Designing a minibinder against a DUF2771 family protein

The binder covered a surface made of beta strands and neighbouring loops, where nonpolar side chains lay among serines, threonines and exposed backbone groups. This surface belonged to a DUF2771 family protein from Nakamurella antarctica, and the 68-residue binder met it mainly with an N-terminal loop and its first and third helices.

Target sequence: MMLRIRRTLAAVFLAAASVGLTACTPSIPSVTWYANGKAVDVGPALYCNINATLEPDCPVFNGPVAKLALRPGDGVQVNIPSGLYDAPWTLVVTYGDESERTSITRTEKTYSYVVKPPRGKSITQIDLQVLVPIAGTDGGVEYTPAQLWVLEVTPA

Starting binder: QVYLDEDPTEIALAFLRWLISQIDPEEGPRIRAALERLYERLEADRDRFTPESILEEVQDAIREAQQQ

Predicted starting complex, target first:
Amino acid sequence: MMLRIRRTLAAVFLAAASVGLTACTPSIPSVTWYANGKAVDVGPALYCNINATLEPDCPVFNGPVAKLALRPGDGVQVNIPSGLYDAPWTLVVTYGDESERTSITRTEKTYSYVVKPPRGKSITQIDLQVLVPIAGTDGGVEYTPAQLWVLEVTPA
Amino acid sequence: QVYLDEDPTEIALAFLRWLISQIDPEEGPRIRAALERLYERLEADRDRFTPESILEEVQDAIREAQQQ
């Protein structure tokens, strides 16, 4: 039997995984953000089940955004929930007025991460993204976030 | 959207490891075992695989385990 992987990877891969994996859905995790002597524990802005069909099952599509007040130069500690220890995730860190972004991807088991801004920069937003592979336009693979937790920084 | 600062093959392997962790061992023991064996094979010889071939192998392993 010949499997038509290229045409079905983005959609069928997720669908096939969902059929095999949907025995029980664990609770949707929150992320804890620590900075400036404060902690906030907030659910995801976007949460799609990794084993969704062609039409993704996204119980959270427009969820909450965490907020913390920081001084210029303050760092942030992100506590990774246990359901994401093995997930390929990316932190996207925005500095200033959104003119500069950097990303930090981890594929090894990680329990927490400390984002320290470079000298002279101030964190304005951090996105924690869980990446999933989808079929690209030229037969390659592209990565897109299926789960997203957002911290917005307010001036202190 | 997202710039990747890691090898796409490493991300695909991490995705497979994460997929395995999402399978209830009491509900999907065949699929979980099939993916675990696949992960070990891919990890041992990762230079021979691409993200595309890894995803193809994952789909094949799931399909075969479901059909028995």
């Amino acid at each position: 039997m010949m499997l038509r992987i290229r045409r079905t990877l983005a959609a069928v891969f997720l669908a096939a995984a969902s059929v095999g994996l949907t025995a029980c859905t664990p609770s949707i995790p929150s992320v804890t953000w620590y900075a400036n002597g404060k902690a906030v524990d907030v659910g995801p802005a976007l949460y799609c089940n990794i084993n969704a069909t062609l039409e993704p099952d996204c119980p959270v599509f427009n969820g909450p955004v965490a907020k913390l007040a920081l001084r210029p130069g303050d760092g942030v500690q992100v506590n990774i929930p246990s359901g994401l220890y093995d997930a390929p995730w990316t932190l996207v860190v925005t500095y200033g007025d959104e003119s500069e972004r950097t990303s930090i991807t981890r594929t090894e088991k990680t329990y927490s991460y400390v984002v320290k801004p470079p000298r002279g920069k101030s964190i304005t937003q951090i996105d924690l993204q869980v990446l999933v592979p989808i079929a690209g336009t030229d037969g390659g693979v592209e990565y897109t976030p299926a789960q997203l937790w957002v911290l917005e920084v307010t001036p202190a | 959207q997202v710039y990747l600062d890691e090898d796409p093959t490493e991300i695909a392997l991490a995705f497979l490891r994460w997929l395995i962790s999402q399978i209830d061992p009491e509900e999907g023991p065949r699929i979980r075992a099939a993916l675990e064996r696949l992960y070990e094979r891919l990890e041992a010889d990762r230079d021979r695989f691409t993200p595309e071939s890894i995803l193809e192998e994952v789909q094949d392993a799931i399909r075969e385990a479901q059909q028995q």

Every structure and effect described here came from prediction, and none was measured. Each step mutated the template, meaning the best binder so far, and a variant replaced the template only if it did better.

Step 1. L55K changed a leucine in the binder's third helix that rested on target P133 and V141. With this mutation, the predicted complex seemed more loosely bound. The variant could not be placed reliably, probably because a charged lysine was a poor partner for those nonpolar side chains.

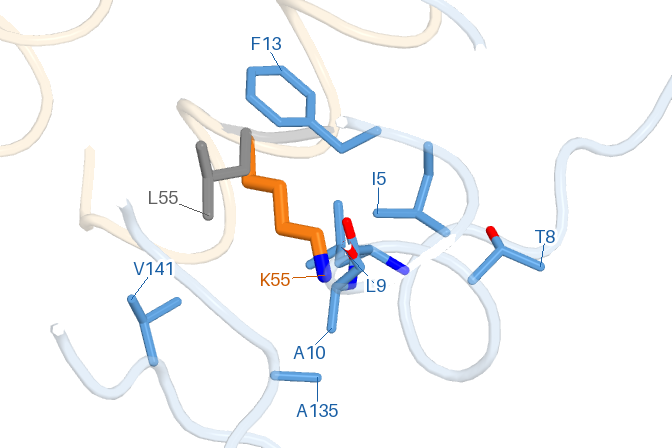
L55K near target A135 and V141, with the old side chain gray, the new one orange and target residues blue. Each close-up shows one of several predicted models, with close polar atoms joined by dashes; the text goes by what most predictions agree on, which may be fewer bonds.

Step 2. D5L/Q22E/D60S came next. In the binder's N-terminal loop, D5 lay against target I104 and T105 and hydrogen-bonded to the threonine's side chain and backbone. Q22 grazed target I50 and G83, while D60 had no steady partner. Relative to the template, the mutations weakened the predicted association. No dependable pose emerged. Leucine could not supply the aspartate's hydrogen bonds, but the other mutations may also have contributed.

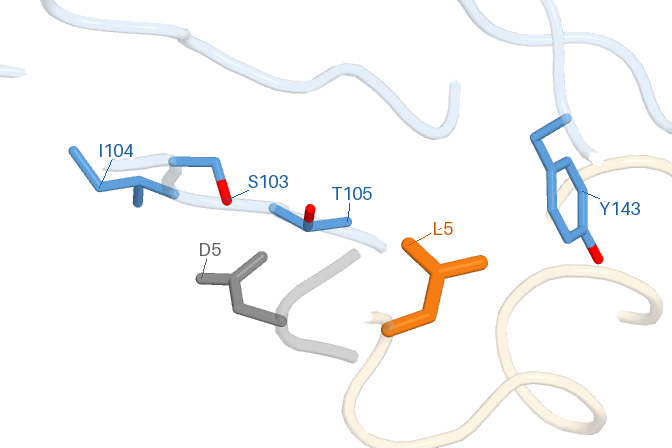
D5L beside target S103, I104 and T105.

Step 3. D5Q changed only that aspartate, the partner of target T105. When it was made, predicted binding went down. The pose was again uncertain. Glutamine could still form hydrogen bonds, so the position apparently favored aspartate's shorter reach or its charge.

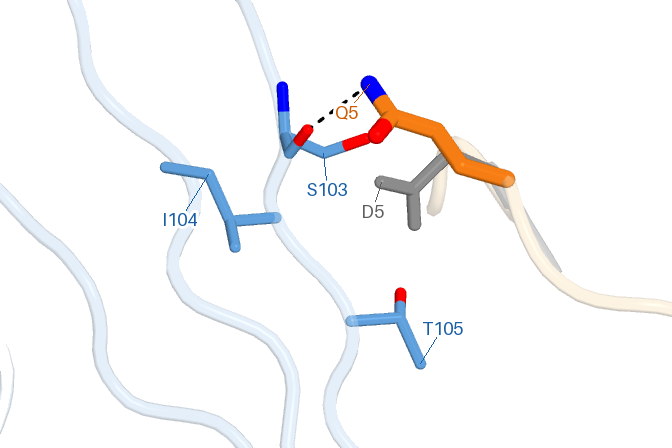
D5Q with target I104 and T105.

Step 4. I23V/Q59K altered a loop residue and a third-helix residue of the binder, neither in steady contact with the target. The modelled complex seemed about as tightly bound as before. V23 stayed clear and K59 only brushed target L54, suggesting that both were peripheral. Binder Y3 lost its backbone hydrogen bond to target S103, and binder L55 left target V141, at no evident cost.

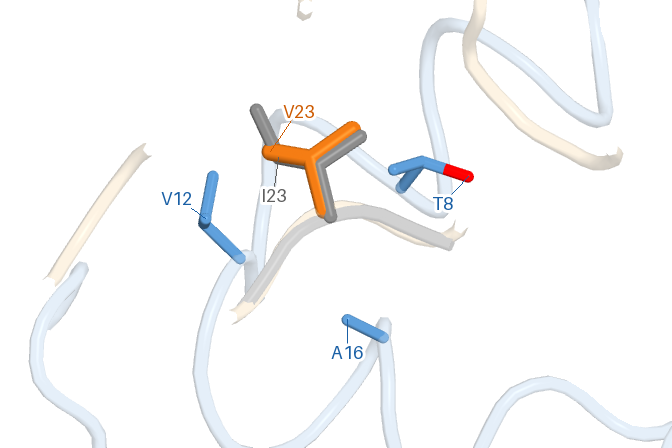
I23V with target T8, V12 and A16.

Step 5. E6G/P8D/E56K replaced binder E6, which leaned on target T105, P8, whose backbone hydrogen-bonded to target Y143, and E56, which had no regular contact. Together they weakened the predicted association. The binder's placement became unreliable. Adding glycine and removing proline may have made the entry to the first helix too flexible, although no mutation was tested alone.

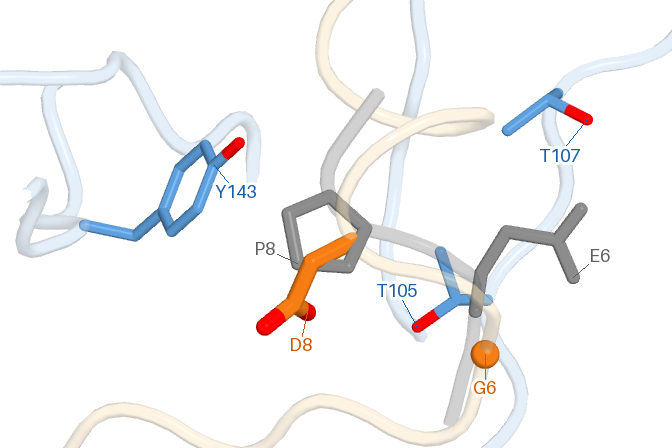
E6G and P8D near target T105, T107 and Y143.

Step 6. Y3W enlarged a binder loop residue whose backbone hydrogen-bonded to target S103. Predicted binding stayed about where it was. W3 only skimmed target T90, S103 and T105, so the larger ring seemed to find little extra to hold.

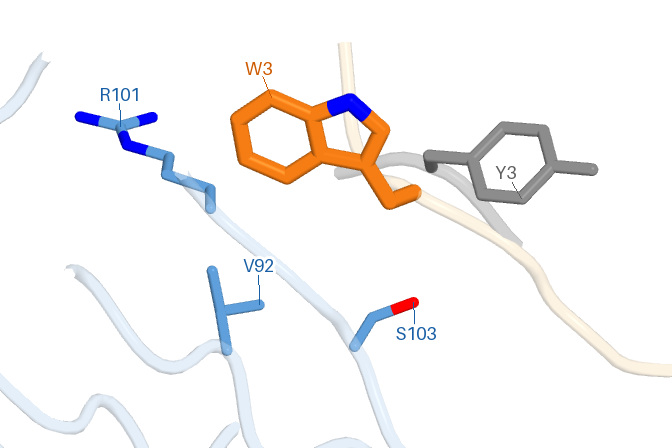
Y3W beside target V92, R101 and S103.

Step 7. Y3W/R17K repeated that mutation and also replaced the first-helix arginine that hydrogen-bonded to the backbone of target T107. With this pair, the predicted complex seemed more loosely bound. No clear pose was found. Since Y3W alone had been tolerated, suspicion fell on R17K, as lysine kept the charge but lacked arginine's reach and broad hydrogen-bonding group.

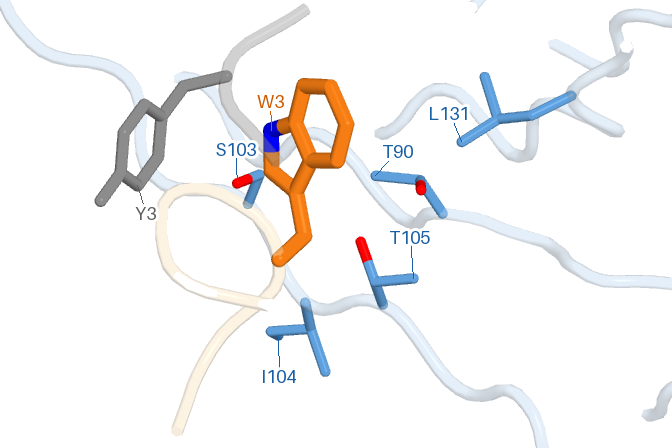
Y3W with target T90, S103, T105 and L131.

Step 8. E6V/R46P/D60Q changed the binder glutamate lying on target T105 and two residues without steady target contacts. The mutations left the predicted association essentially unaltered. V6 still touched T105, suggesting that this contact needed no charge. Binder E10 gained packing and a hydrogen bond with target T107, while binder F15 lost touch with target I50.

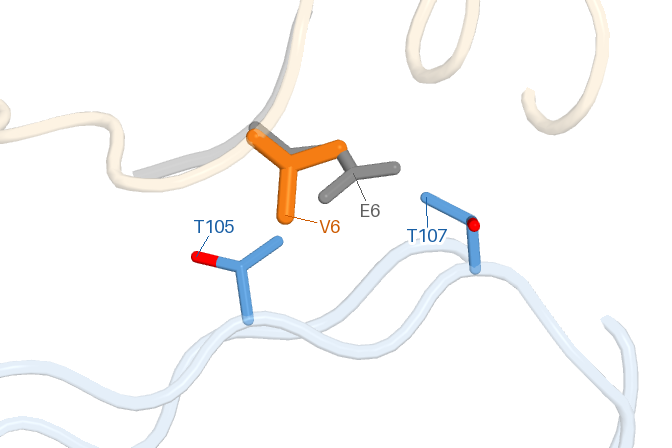
E6V near target T105 and T107.

Step 9. P51M replaced a proline in the binder's third helix that sat against target V141. When it was made, predicted binding fell. The variant had no trustworthy pose. Methionine was perhaps too long for this close approach to the target.

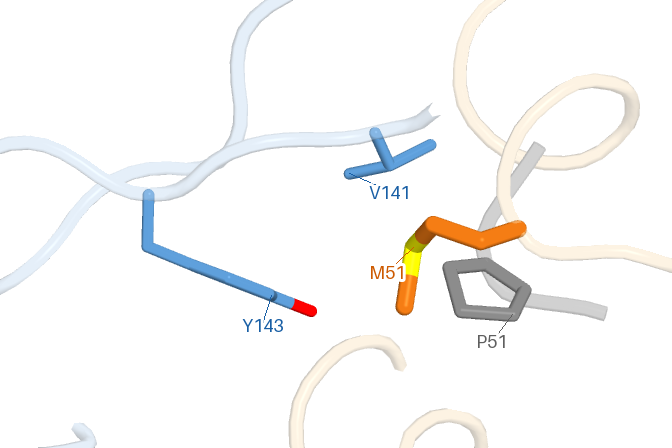
P51M beside target V141 and Y143.

Step 10. V2A/F15Y/L55F changed binder V2, which grazed target Q129, F15, which packed against target I50, V132 and P133, and L55, which met P133 and V141. The modelled complex seemed more loosely bound. Its arrangement was uncertain. A hydroxyl among nonpolar neighbours at position 15 or a bulky ring at 55 could have been responsible, but the effects could not be separated.

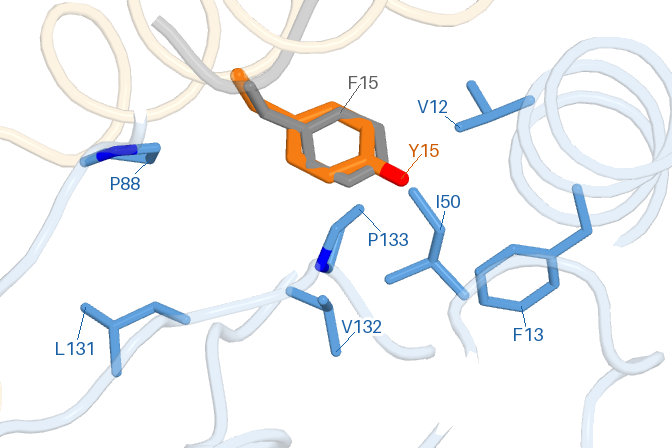
F15Y among target I50, P88, V132 and P133.

Step 11. W18F shrank a first-helix tryptophan that nestled among target I50, D86, A87, P88 and V130 and hydrogen-bonded to the backbone of G83. Relative to the template, it greatly strengthened the predicted association. F18 kept those packing partners without the hydrogen bond. Binder L19 now reached target N51, and binder Q22 settled on target I50, although F15 lost that contact. The smaller ring probably let the helix seat better, outweighing the lost bond. This variant became the template.

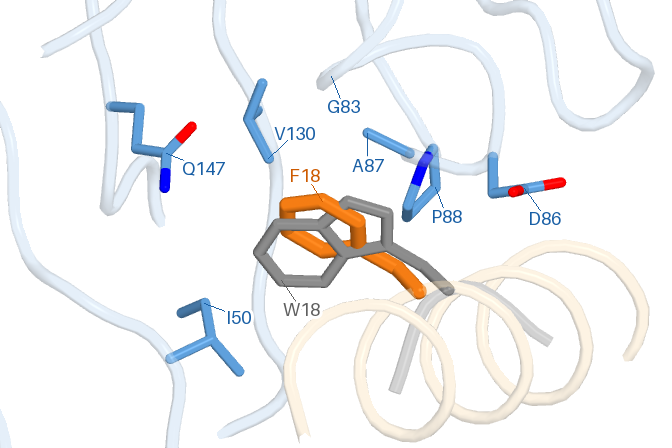
W18F with target I50, G83, D86, A87, P88 and V130.

Step 12. F18W/I31R restored tryptophan in that pocket and changed a second-helix isoleucine that touched target A52. Predicted binding went down. W18 regained the bond to target G83 and reached Q147, and R31 still touched A52. However, the new contacts of binder L19 and Q22 disappeared, as did that of binder I62 with target L54. This fitted the idea that tryptophan hindered seating, though I31R may have shared the blame.

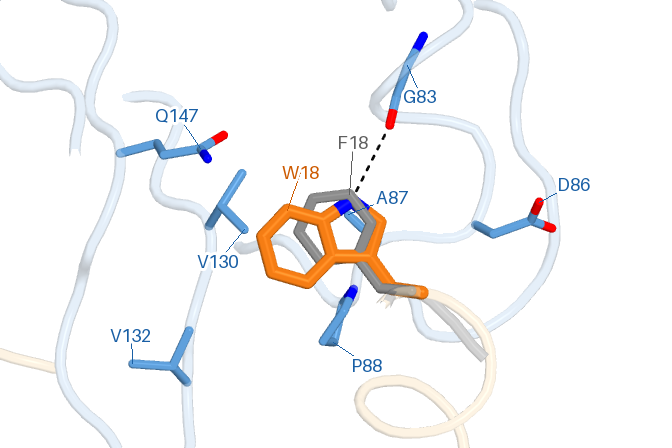
F18W with target G83, P88, V130 and Q147.

Step 13. R17Y/E52M removed the binder arginine bonded to the backbone of target T107, along with a third-helix glutamate that lay on target G140 and V141 and hydrogen-bonded to the latter's backbone. The predicted complex seemed more loosely bound. Y17 rested on target D86, and M52 on A135 and V141. Both had traded hydrogen bonds to the target's backbone for packing, apparently a poor exchange for at least one.

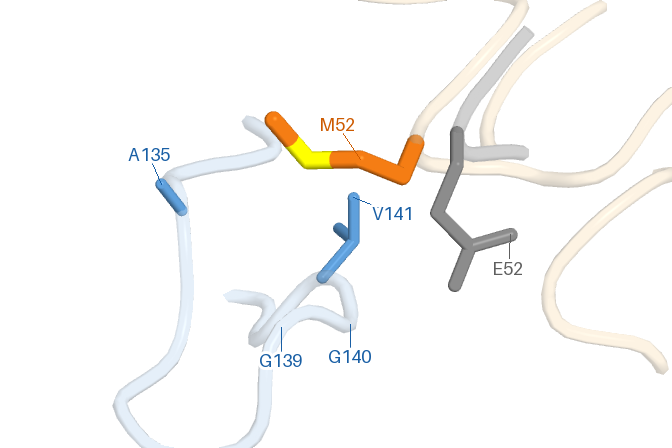
E52M near target A135, G139, G140 and V141.

Step 14. I11Y/F49Y/E52Q changed first-helix I11, which touched target T105 and Y143, loop residue F49, which had no steady contact, and E52, the partner of target G140 and V141. The combination strengthened the predicted association. Y11 kept the isoleucine's partners and added target P88 and L131, both packing against them and hydrogen-bonding to their backbones. Q52 bonded to the backbone of target G139, Y49 stayed clear, and binder R17 gained a bond to the backbone of target D86. Y11 offered the likeliest explanation, but it was never tested alone. All three mutations entered the template.

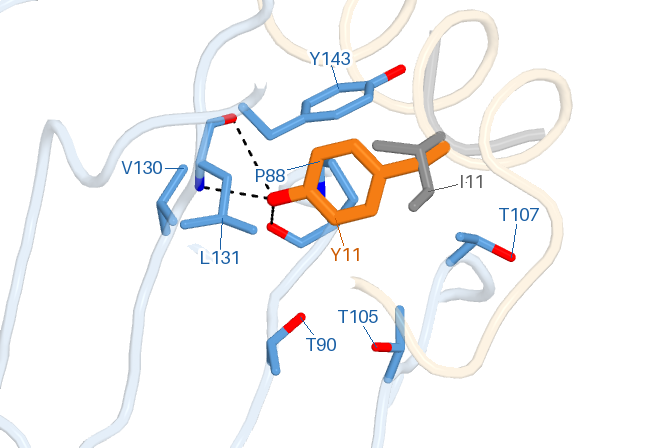
I11Y among target P88, T105, L131 and Y143.

Step 15. F15L removed the binder ring that lay on target I50, V132 and P133. When it was made, predicted binding dropped. L15 touched target P88 and V132, and the pose shifted, separating binder R17, F18 and L19 from target D86, V130 and N51, respectively. Leucine was probably too small to span the patch and hold the helix in place.

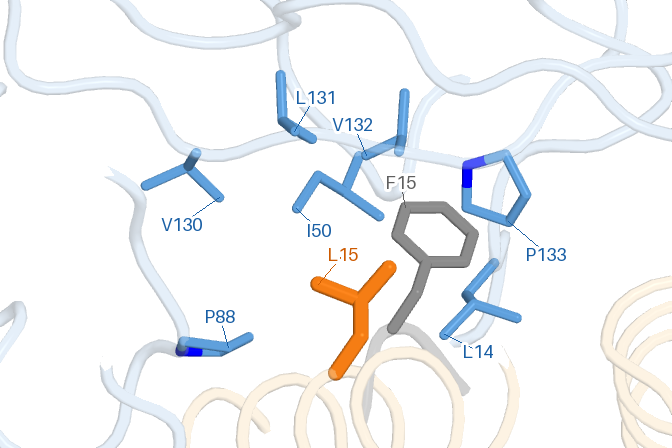
F15L with target I50, P88, V132 and P133.

Step 16. E6D/I62T shortened the binder glutamate on target T105 and replaced a third-helix isoleucine touching target A52 and L54. The modelled complex seemed about as tightly bound. D6 kept T105, while T62 kept only A52. Gains and losses elsewhere may have cancelled, as when binder D5 exchanged its bond to the backbone of target T105 for one to S103. The template was retained.

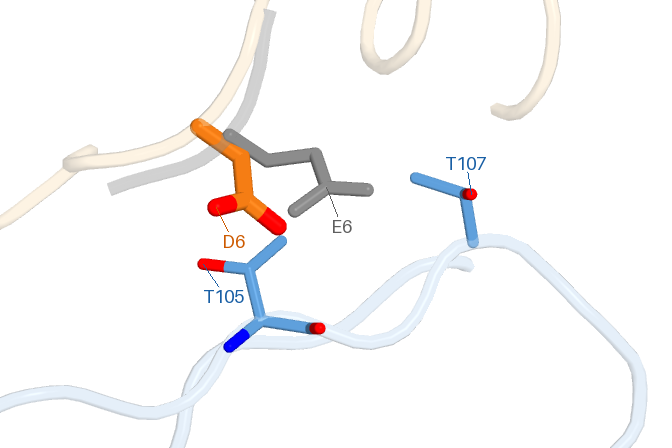
E6D beside target T105 and T107.

Step 17. Q59K, now on its own, changed a binder glutamine that just reached target L54. It did not appreciably alter the predicted association. K59 made the same glancing contact, suggesting again that the position lay at the margin of the interface.

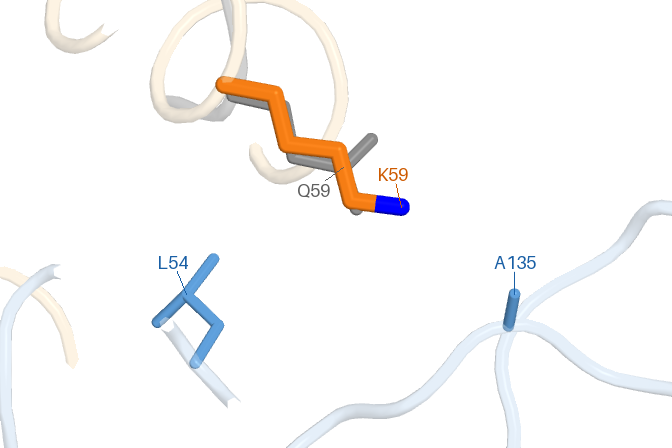
Q59K near target L54 and A135.

Step 18. E10L/P51A replaced the first-helix glutamate lying on target T107 and the proline lying on target V141. With both made, predicted binding went up. L10 and A51 kept those partners, binder Y11 reached T107, and the backbones of binder Y3 and D5 hydrogen-bonded to target T90 and T105, respectively, although the D5 side chain lost its bonds. Leucine may have suited the threonine's methyl group, and alanine, unlike methionine, was compact. Neither could be credited alone, and both were kept.

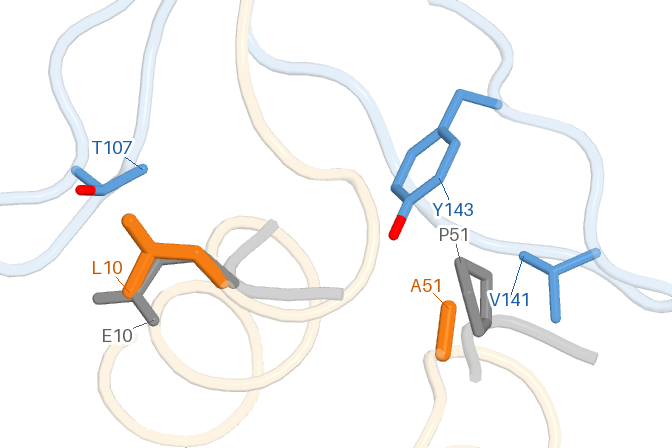
E10L and P51A with target T107, V141 and Y143.

That variant was the best overall. It carried E10L/I11Y/W18F/F49Y/P51A/E52Q, had a confidently modelled interface, and was predicted to bind far better than the starting design.

Final binder: QVYLDEDPTLYALAFLRFLISQIDPEEGPRIRAALERLYERLEADRDRYTAQSILEEVQDAIREAQQQ

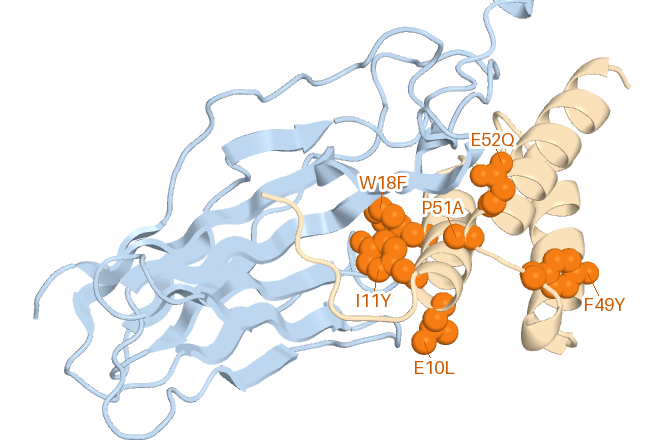
The whole final complex, with the target pale blue, the binder pale orange and side chains that differ from the start as orange spheres.

The predictions favored an interface carried by aromatic residues on the binder's first helix. Position 18 preferred phenylalanine to tryptophan in the pocket lined by target I50, A87, P88 and V130, the largest gain from a single mutation. Position 15 preferred phenylalanine to leucine across target I50, V132 and P133. Tyrosine at 11 appeared to suit the exposed backbone of target P88 and L131, with leucine at 10 beside it on T107.

Around this core, the predictions favored keeping binder D5 near target T105 and R17 bonded to the backbone of target D86 and T107. On the third helix, they favored a compact residue at 51, a hydrogen-bonding side chain such as glutamine at 52, and leucine at 55 against target V141. Binder positions 3, 6, 23 and 59 tolerated some change. The things to avoid were a long side chain at 51, a lysine at 55, and, more tentatively, exchanging hydrogen bonds to the target's backbone for packing alone at 17 and 52.